# A minibinder against a Campylobacter flavodoxin family protein

The binder covered a surface made mostly of loops on a flavodoxin family protein from an unclassified Campylobacter. A polar loop leading into a helix lay beside a pair of aromatic residues and a small aliphatic patch. All structures and outcomes described here were computed, and none was measured.

Target sequence: MKNLIIFSHTHFENSRVNKALLKAAQDKAEVRNLEALYEKGKKEFDIKLEQDFLVKAEHIIFQFPLFWLNCPPLLKSYMDTIFLPDLLESRALVGKNFSLAISTGSPKQNYQKDGANGYTIEEITYNFRAMCLYIGFNFKSIFHSDGSLAMSDERLNDFCKAYQNFLD

Starting binder, 83 residues: SKKPFDLKELEKAVFDAMKLLQKAAQAGEDPDPKNLMYLQHAAFGGDGDLKAILEKIIKDAKKKGNKEILAAAEKALEIYNRQ

Predicted structure:
């Protein structure tokens, strides 16, 4: 298995951008839709199964919409629950590629020192780089699908094509 | 000849609609509390179908007879459709 997408979205039933991105990815990645699989947190994670998906993957992608500058709570719970000492000590995850696939309401130009959001998307996501250092992942890149408030069909199709290329 | 699309104008129109939905919810007059939640996530939560939720808000506002919410949601949708 080349690509594993760990997907989290609190309101996936109302998604437009991430639904399209997942559809574009379906022939190029295994997708773990956490809210769908675990009943929005009402069902406990199958830890062994999730660890097995991670061990088999070459490239792990966390895909989520950025709300209040953070990932959804169920993805945080996944990290807390799945990355256990035995898995880390085994070194089975060391050297795997890791990327973020983040959608934002604001356009890219707002994520700058002089932009409305004051910080780059890279700075806002530093905790994931720290996670990669601790686990031994190779942090590869951020796929940023920006400006979802005013997303045209043409821009969305362009992001979907870019996402397929990103997953090649 | 269409008015040009302005993202800041859309942001203000959506925020105004959100304030009116919040006011209606506080008064016990909100036909569907998910409308505010979905509008917020579509606008500022990184992903959502803004057109679809605005259309639903318009439908609900017509049923309820809430002219303020109707006008605000129609304004936001009109601005959205300029792009």

The binder's first helix lay against target Pro107 and Leu149, and its second reached target His11 and Phe67. In the following loop, binder Asp47 hydrogen-bonded to target His9, Ser15 and Asn18 and to the backbone from Arg16 to Asn18. Each variant was compared with its parent, the best design up to that point.

## Ala17Val

The predicted effect of Ala17Val on binding was negligible. Neither side chain at this first-helix position kept steady contact with the target, so the added bulk presumably had nothing to engage. Alanine stayed.

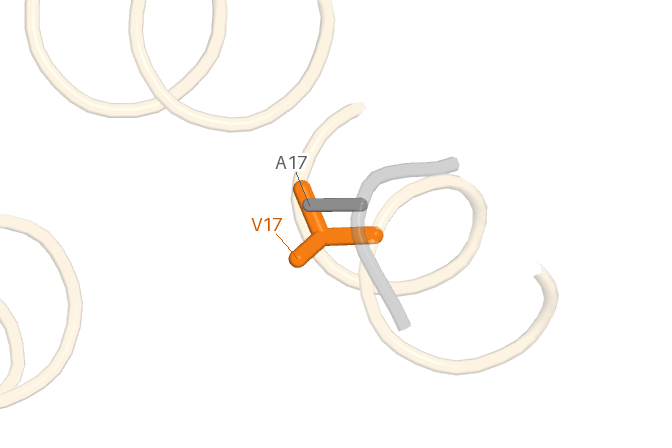
Ala17Val, with the old side chain gray and the new one orange; target residues, blue in other close-ups, are too distant to appear. Dashes in these pictures mark polar contacts in a single prediction; some don't hold up in repeat predictions, and the text doesn't count them.

## Leu10Val

Leu10Val was predicted to reduce affinity and was dropped. Both residues rested against target Leu149 from the first helix. The shorter, β-branched valine may have fitted less well or favored the helix less, but the contacts alone did not explain the loss.

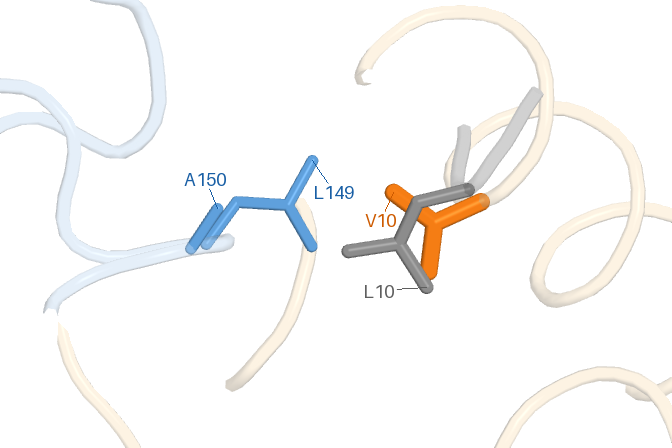
Leu10Val beside target Leu149 and Ala150.

## His41Gln

For His41Gln, the computed verdict was a gain. In the second helix, histidine had lain against target His11, Pro65 and Phe67. Glutamine kept His11 and Phe67 and exchanged Pro65 for His9, suggesting that a flexible amide suited this histidine-lined edge better than another ring. Although binder Leu10 drew back from target Leu149, this variant became the parent.

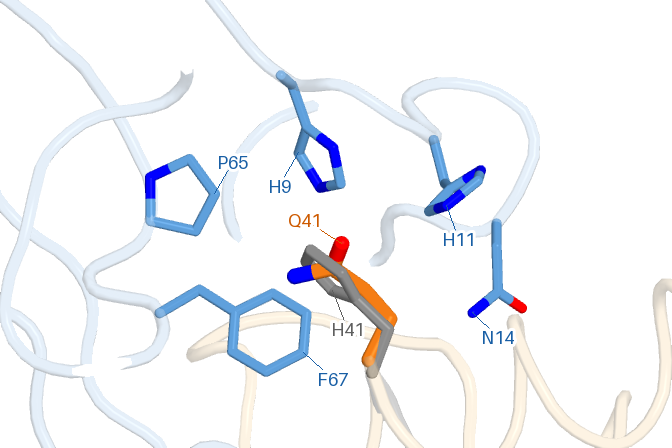
His41Gln among target His9, His11, Asn14, Pro65 and Phe67.

## Phe44Trp

The modelled binding of Phe44Trp paralleled that of the parent. Phenylalanine, late in the second helix, only grazed target Leu66 and Phe67, whereas tryptophan settled against Phe67 and Trp68. The extra aromatic contact brought no evident benefit, and phenylalanine was retained.

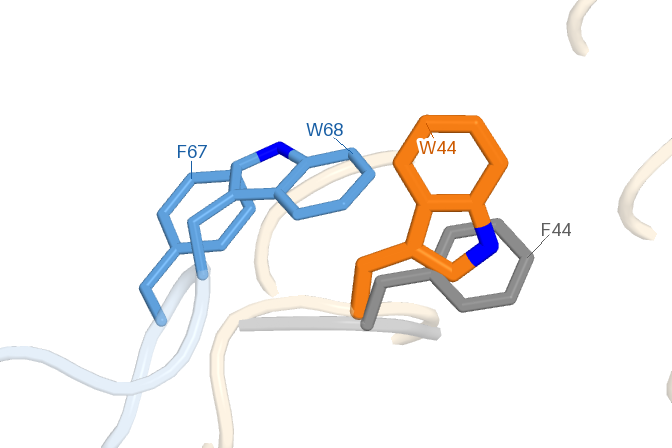
Phe44Trp beside target Phe67 and Trp68.

## Gly45Trp

With Gly45Trp, the predicted grip on the target was far looser. The loop glycine had just brushed target Pro65, Leu66 and Phe67, and with tryptophan the binder could not be placed reliably. The indole may have lacked room, or the loop may have needed glycine's backbone freedom. The mutation was discarded.

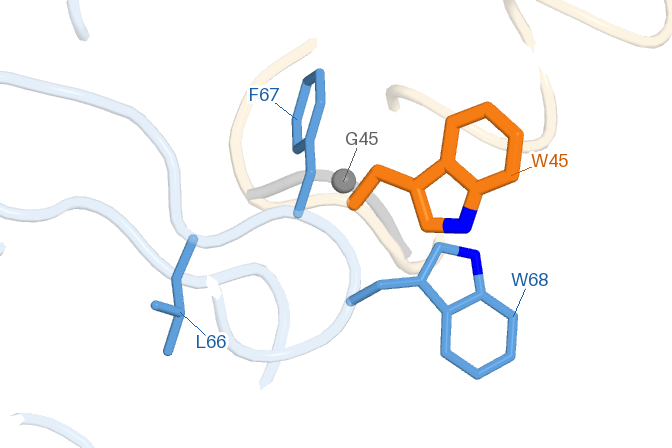
Gly45Trp with target Leu66, Phe67 and Trp68.

## Leu10Phe

Leu10Phe was predicted to weaken binding. In this parent, leucine made only glancing contact with target Leu149 and Ala150, while phenylalanine pressed against Leu149, so lost contact was not the explanation. Together with the valine result, this suggested that leucine's shape mattered more than size alone. Leucine stayed.

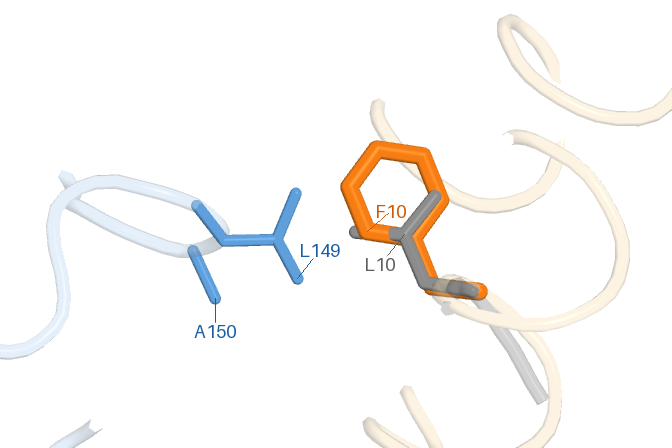
Leu10Phe beside target Leu149 and Ala150.

## Gly45Lys

The computed effect of Gly45Lys on binding was unfavorable. Lysine reached target Phe67, but binder Gln40 lost that ring and binder Gln41 left target His9. New hydrogen bonds, from Gln41 to the target's His11 backbone and from binder Tyr80 to target Arg16, did not compensate. A side chain here apparently disturbed its neighbors, and glycine was kept.

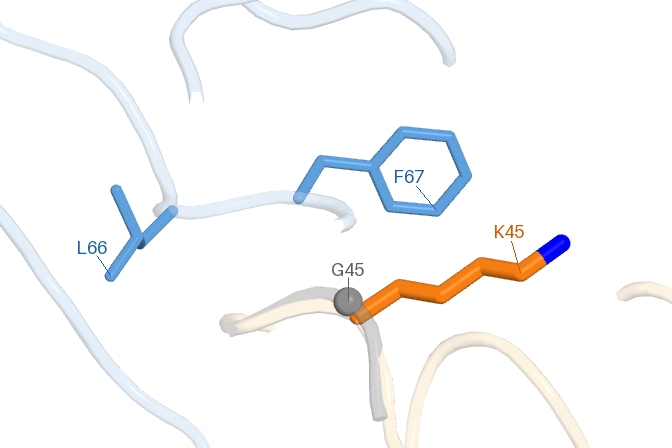
Gly45Lys beside target Leu66 and Phe67.

## Gly45Asp

Gly45Asp sharply reduced predicted affinity and was also rejected. Like lysine, aspartate met target Phe67, while binder Gln40 and Gln41 lost target Phe67 and His9, respectively. Aromatic, positive and negative replacements had all fared worse, pointing to a need for glycine's small size or flexibility.

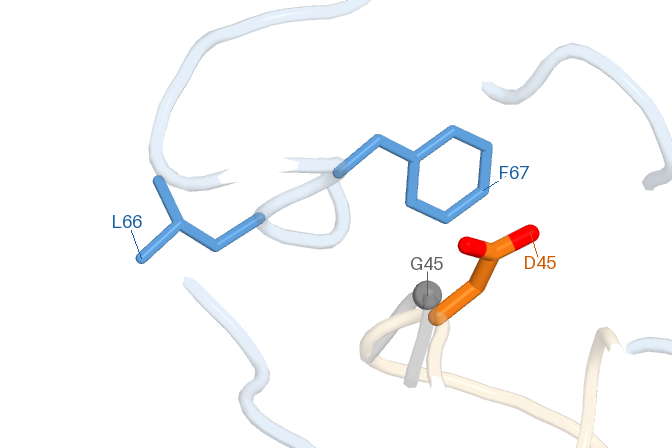
Gly45Asp beside target Leu66 and Phe67.

## Leu7Phe, Tyr38Leu and Asp47Phe

For Leu7Phe, Tyr38Leu and Asp47Phe together, the computed verdict was a heavy loss, with no dependable bound arrangement. In the parent, first-helix Leu7 touched target Pro107. Second-helix Tyr38 covered target His11, Glu13 and Asn14 and hydrogen-bonded to Glu13.

Binder Asp47 sat at the start of a target helix, where backbone NH groups typically welcome an anion. Phenylalanine could not reproduce its hydrogen bonds, making that mutation a plausible cause, although none of the three was tested alone. All were discarded.

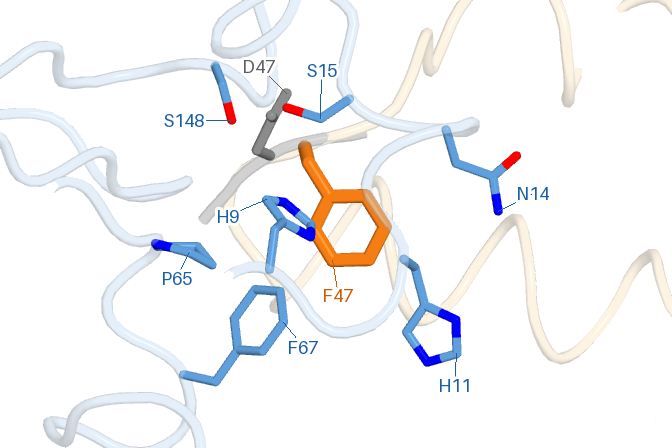
Asp47Phe amid target His9, His11, Asn14, Ser15, Pro65, Phe67 and Ser148.

## Gln83Arg

Gln83Arg outperformed the parent in modelled binding and was carried forward. At the binder's C terminus, arginine preserved glutamine's contact with target Ala150 and added a hydrogen bond to the Met151 backbone. That bond may have outweighed both the nearby positive charge of target Arg16 and the loss of binder Asp49's contact with that residue.

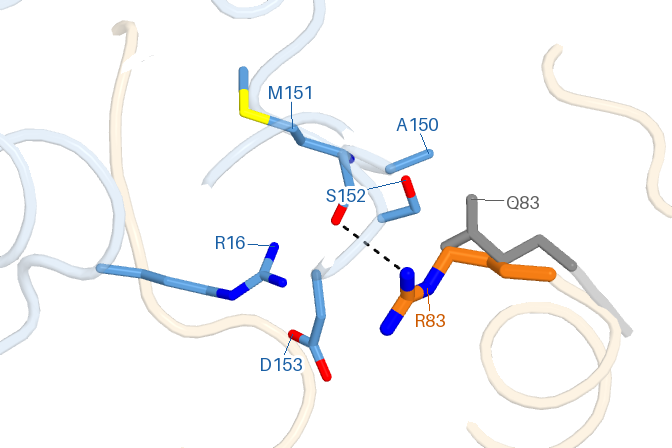
Gln83Arg near target Arg16 and Ala150 through Asp153.

## Ala42Leu, Gly48Ala and Asp49Gly

The variant combining Ala42Leu, Gly48Ala and Asp49Gly was expected to hold the target far more loosely. Second-helix Ala42 had skimmed target Asn14, Ser148 and Leu149. In the binder's loop, Gly48 had lightly touched target Asn14 and Arg16, and Asp49 had shared a backbone-to-backbone hydrogen bond with Asn14.

No trustworthy complex emerged for the variant. Crowding or an altered loop shape could have been responsible, but the effects could not be separated. The parent stood.

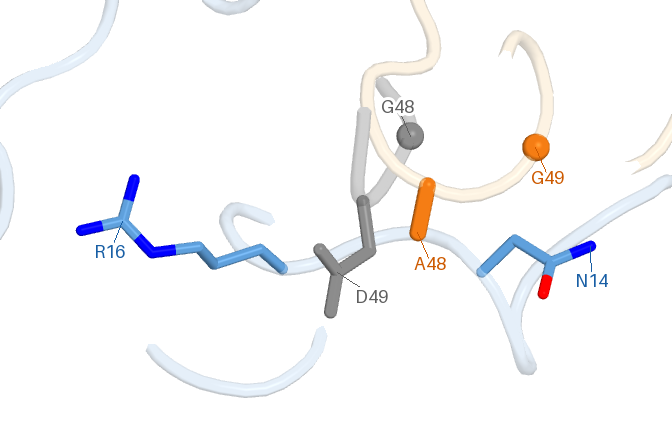
Gly48Ala and Asp49Gly beside target Asn14 and Arg16.

## Met37Gln, Ala42Ser and Gly46Ser

Met37Gln, Ala42Ser and Gly46Ser were together predicted to weaken binding greatly. In the second helix, residue 37 still met target His11, and residue 42 remained marginal. In the loop, Ser46 kept glycine's backbone hydrogen bonds to target Ser103 and Ser148. It added contacts with target Pro65, Leu66 and Thr104 and bonds to the Leu66 and Gly105 backbone.

Binder Gln41 also gained hydrogen bonds, while Gln40 lost target Phe67. These mostly richer contacts did not explain the result, though strain or the cost of burying polar groups might have contributed. None of the mutations was kept.

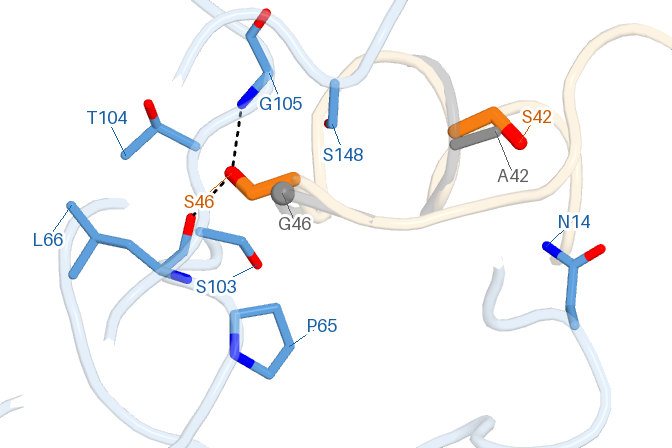
Gly46Ser and Ala42Ser with target Asn14, Pro65, Leu66, Ser103 through Gly105, and Ser148.

## Phe44Trp in the Arg83 parent

Tried again with binder Arg83 present, Phe44Trp had essentially no predicted effect on binding. Phenylalanine already lay against target Phe67, and tryptophan added Trp68. Binder Leu10 regained target Leu149, and Arg83 bonded to the target's Ala150 backbone. Either ring seemed adequate, and the parent was unchanged.

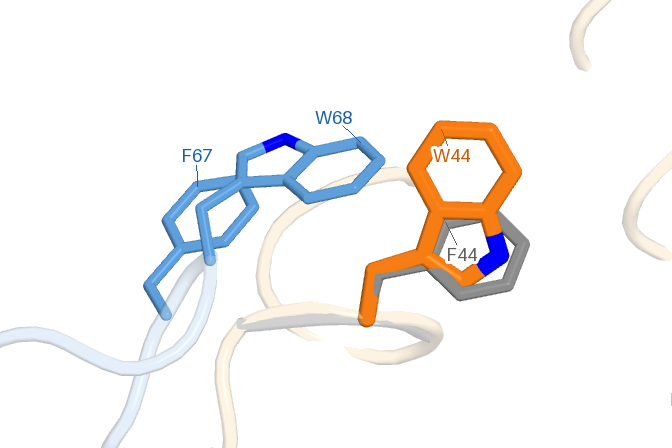
Phe44Trp in the Arg83 parent, with target Phe67 and Trp68.

## Ala43Phe

Ala43Phe was computed to be about neutral for affinity and was not adopted. This second-helix position went from grazing target Leu149 to resting against it. Binder Leu10, Phe44 and Ile53 gained contacts with target Leu149, Trp68 and Asn14, respectively, while Gln40 lost target Phe67. The gains and the loss may have offset one another.

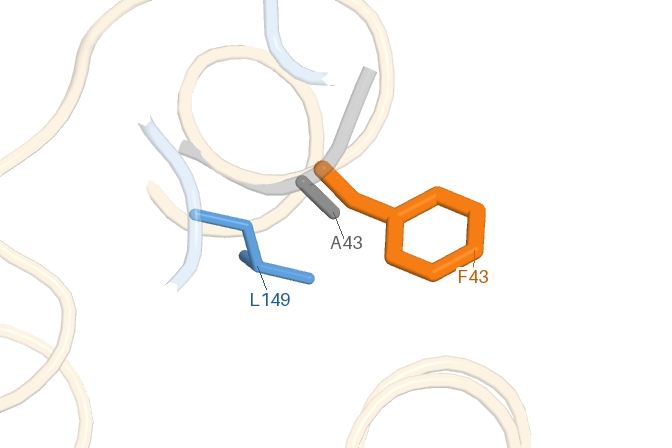
Ala43Phe beside target Leu149.

## Lys34Gln, Met37Glu and Ala43Phe

For Lys34Gln, Met37Glu and Ala43Phe, all in the second helix, the computed verdict was a gain, and all three were kept. Lys34 had made no lasting contact, whereas glutamine brushed target Glu13. Glutamate took over methionine's contact with target His11, and Phe43 again lay against target Leu149.

Binder Leu10 and Phe44 gained target Leu149 and Trp68, Arg83 bonded to the target's Ala150 backbone, and Gln40 lost target Phe67. Because Ala43Phe alone was neutral, the gain probably required one or both of the other mutations. A carboxylate might have suited the target histidine, but no variant isolated that effect.

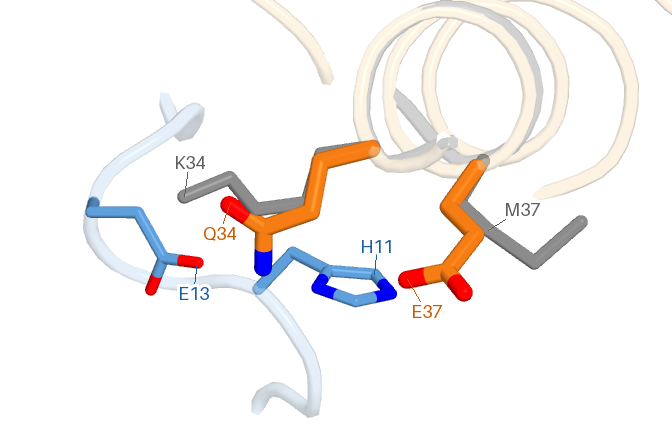
Met37Glu and Lys34Gln beside target His11 and Glu13.

## The resulting design

The best design carried Lys34Gln, Met37Glu, His41Gln, Ala43Phe and Gln83Arg. It was predicted to bind far better than the starting binder, with a confidently modelled interface.

Final sequence: SKKPFDLKELEKAVFDAMKLLQKAAQAGEDPDPQNLEYLQQAFFGGDGDLKAILEKIIKDAKKKGNKEILAAAEKALEIYNRR

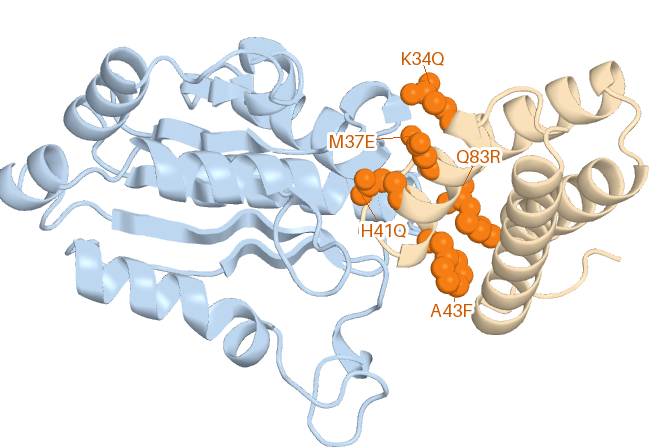
The final complex, with the target pale blue, the binder pale orange and the side chains that differ from the start as orange spheres.

## What the target wanted

The predictions favored keeping the binder's central loop intact. It supplied glycine at 45, the Gly46 backbone bonded to target Ser103 and Ser148, Asp47 in the polar pocket, and the Asp49 backbone paired with target Asn14. Every variant that altered this loop fared worse, although only position 45 was tested alone.

Around the loop, they favored glutamine at 41 against target His9, His11 and Phe67, and arginine at 83 reaching the target backbone at Ala150 and Met151. Binder Tyr38 and Glu37 lined the polar edge, with Gln34 nearby, though their individual contributions remained uncertain. Binder Phe5, Leu7, Leu10, Phe43 and Leu50 gave hydrophobic cover to target Pro107, Leu149 and Ala150. Leucine was preferred to valine or phenylalanine at 10, while either phenylalanine or tryptophan served at 44 against the target's aromatic pair.

The predictions argued against adding side chains to the loop glycines and against pursuing contacts for their own sake, since larger rings and extra hydrogen bonds often brought no improvement.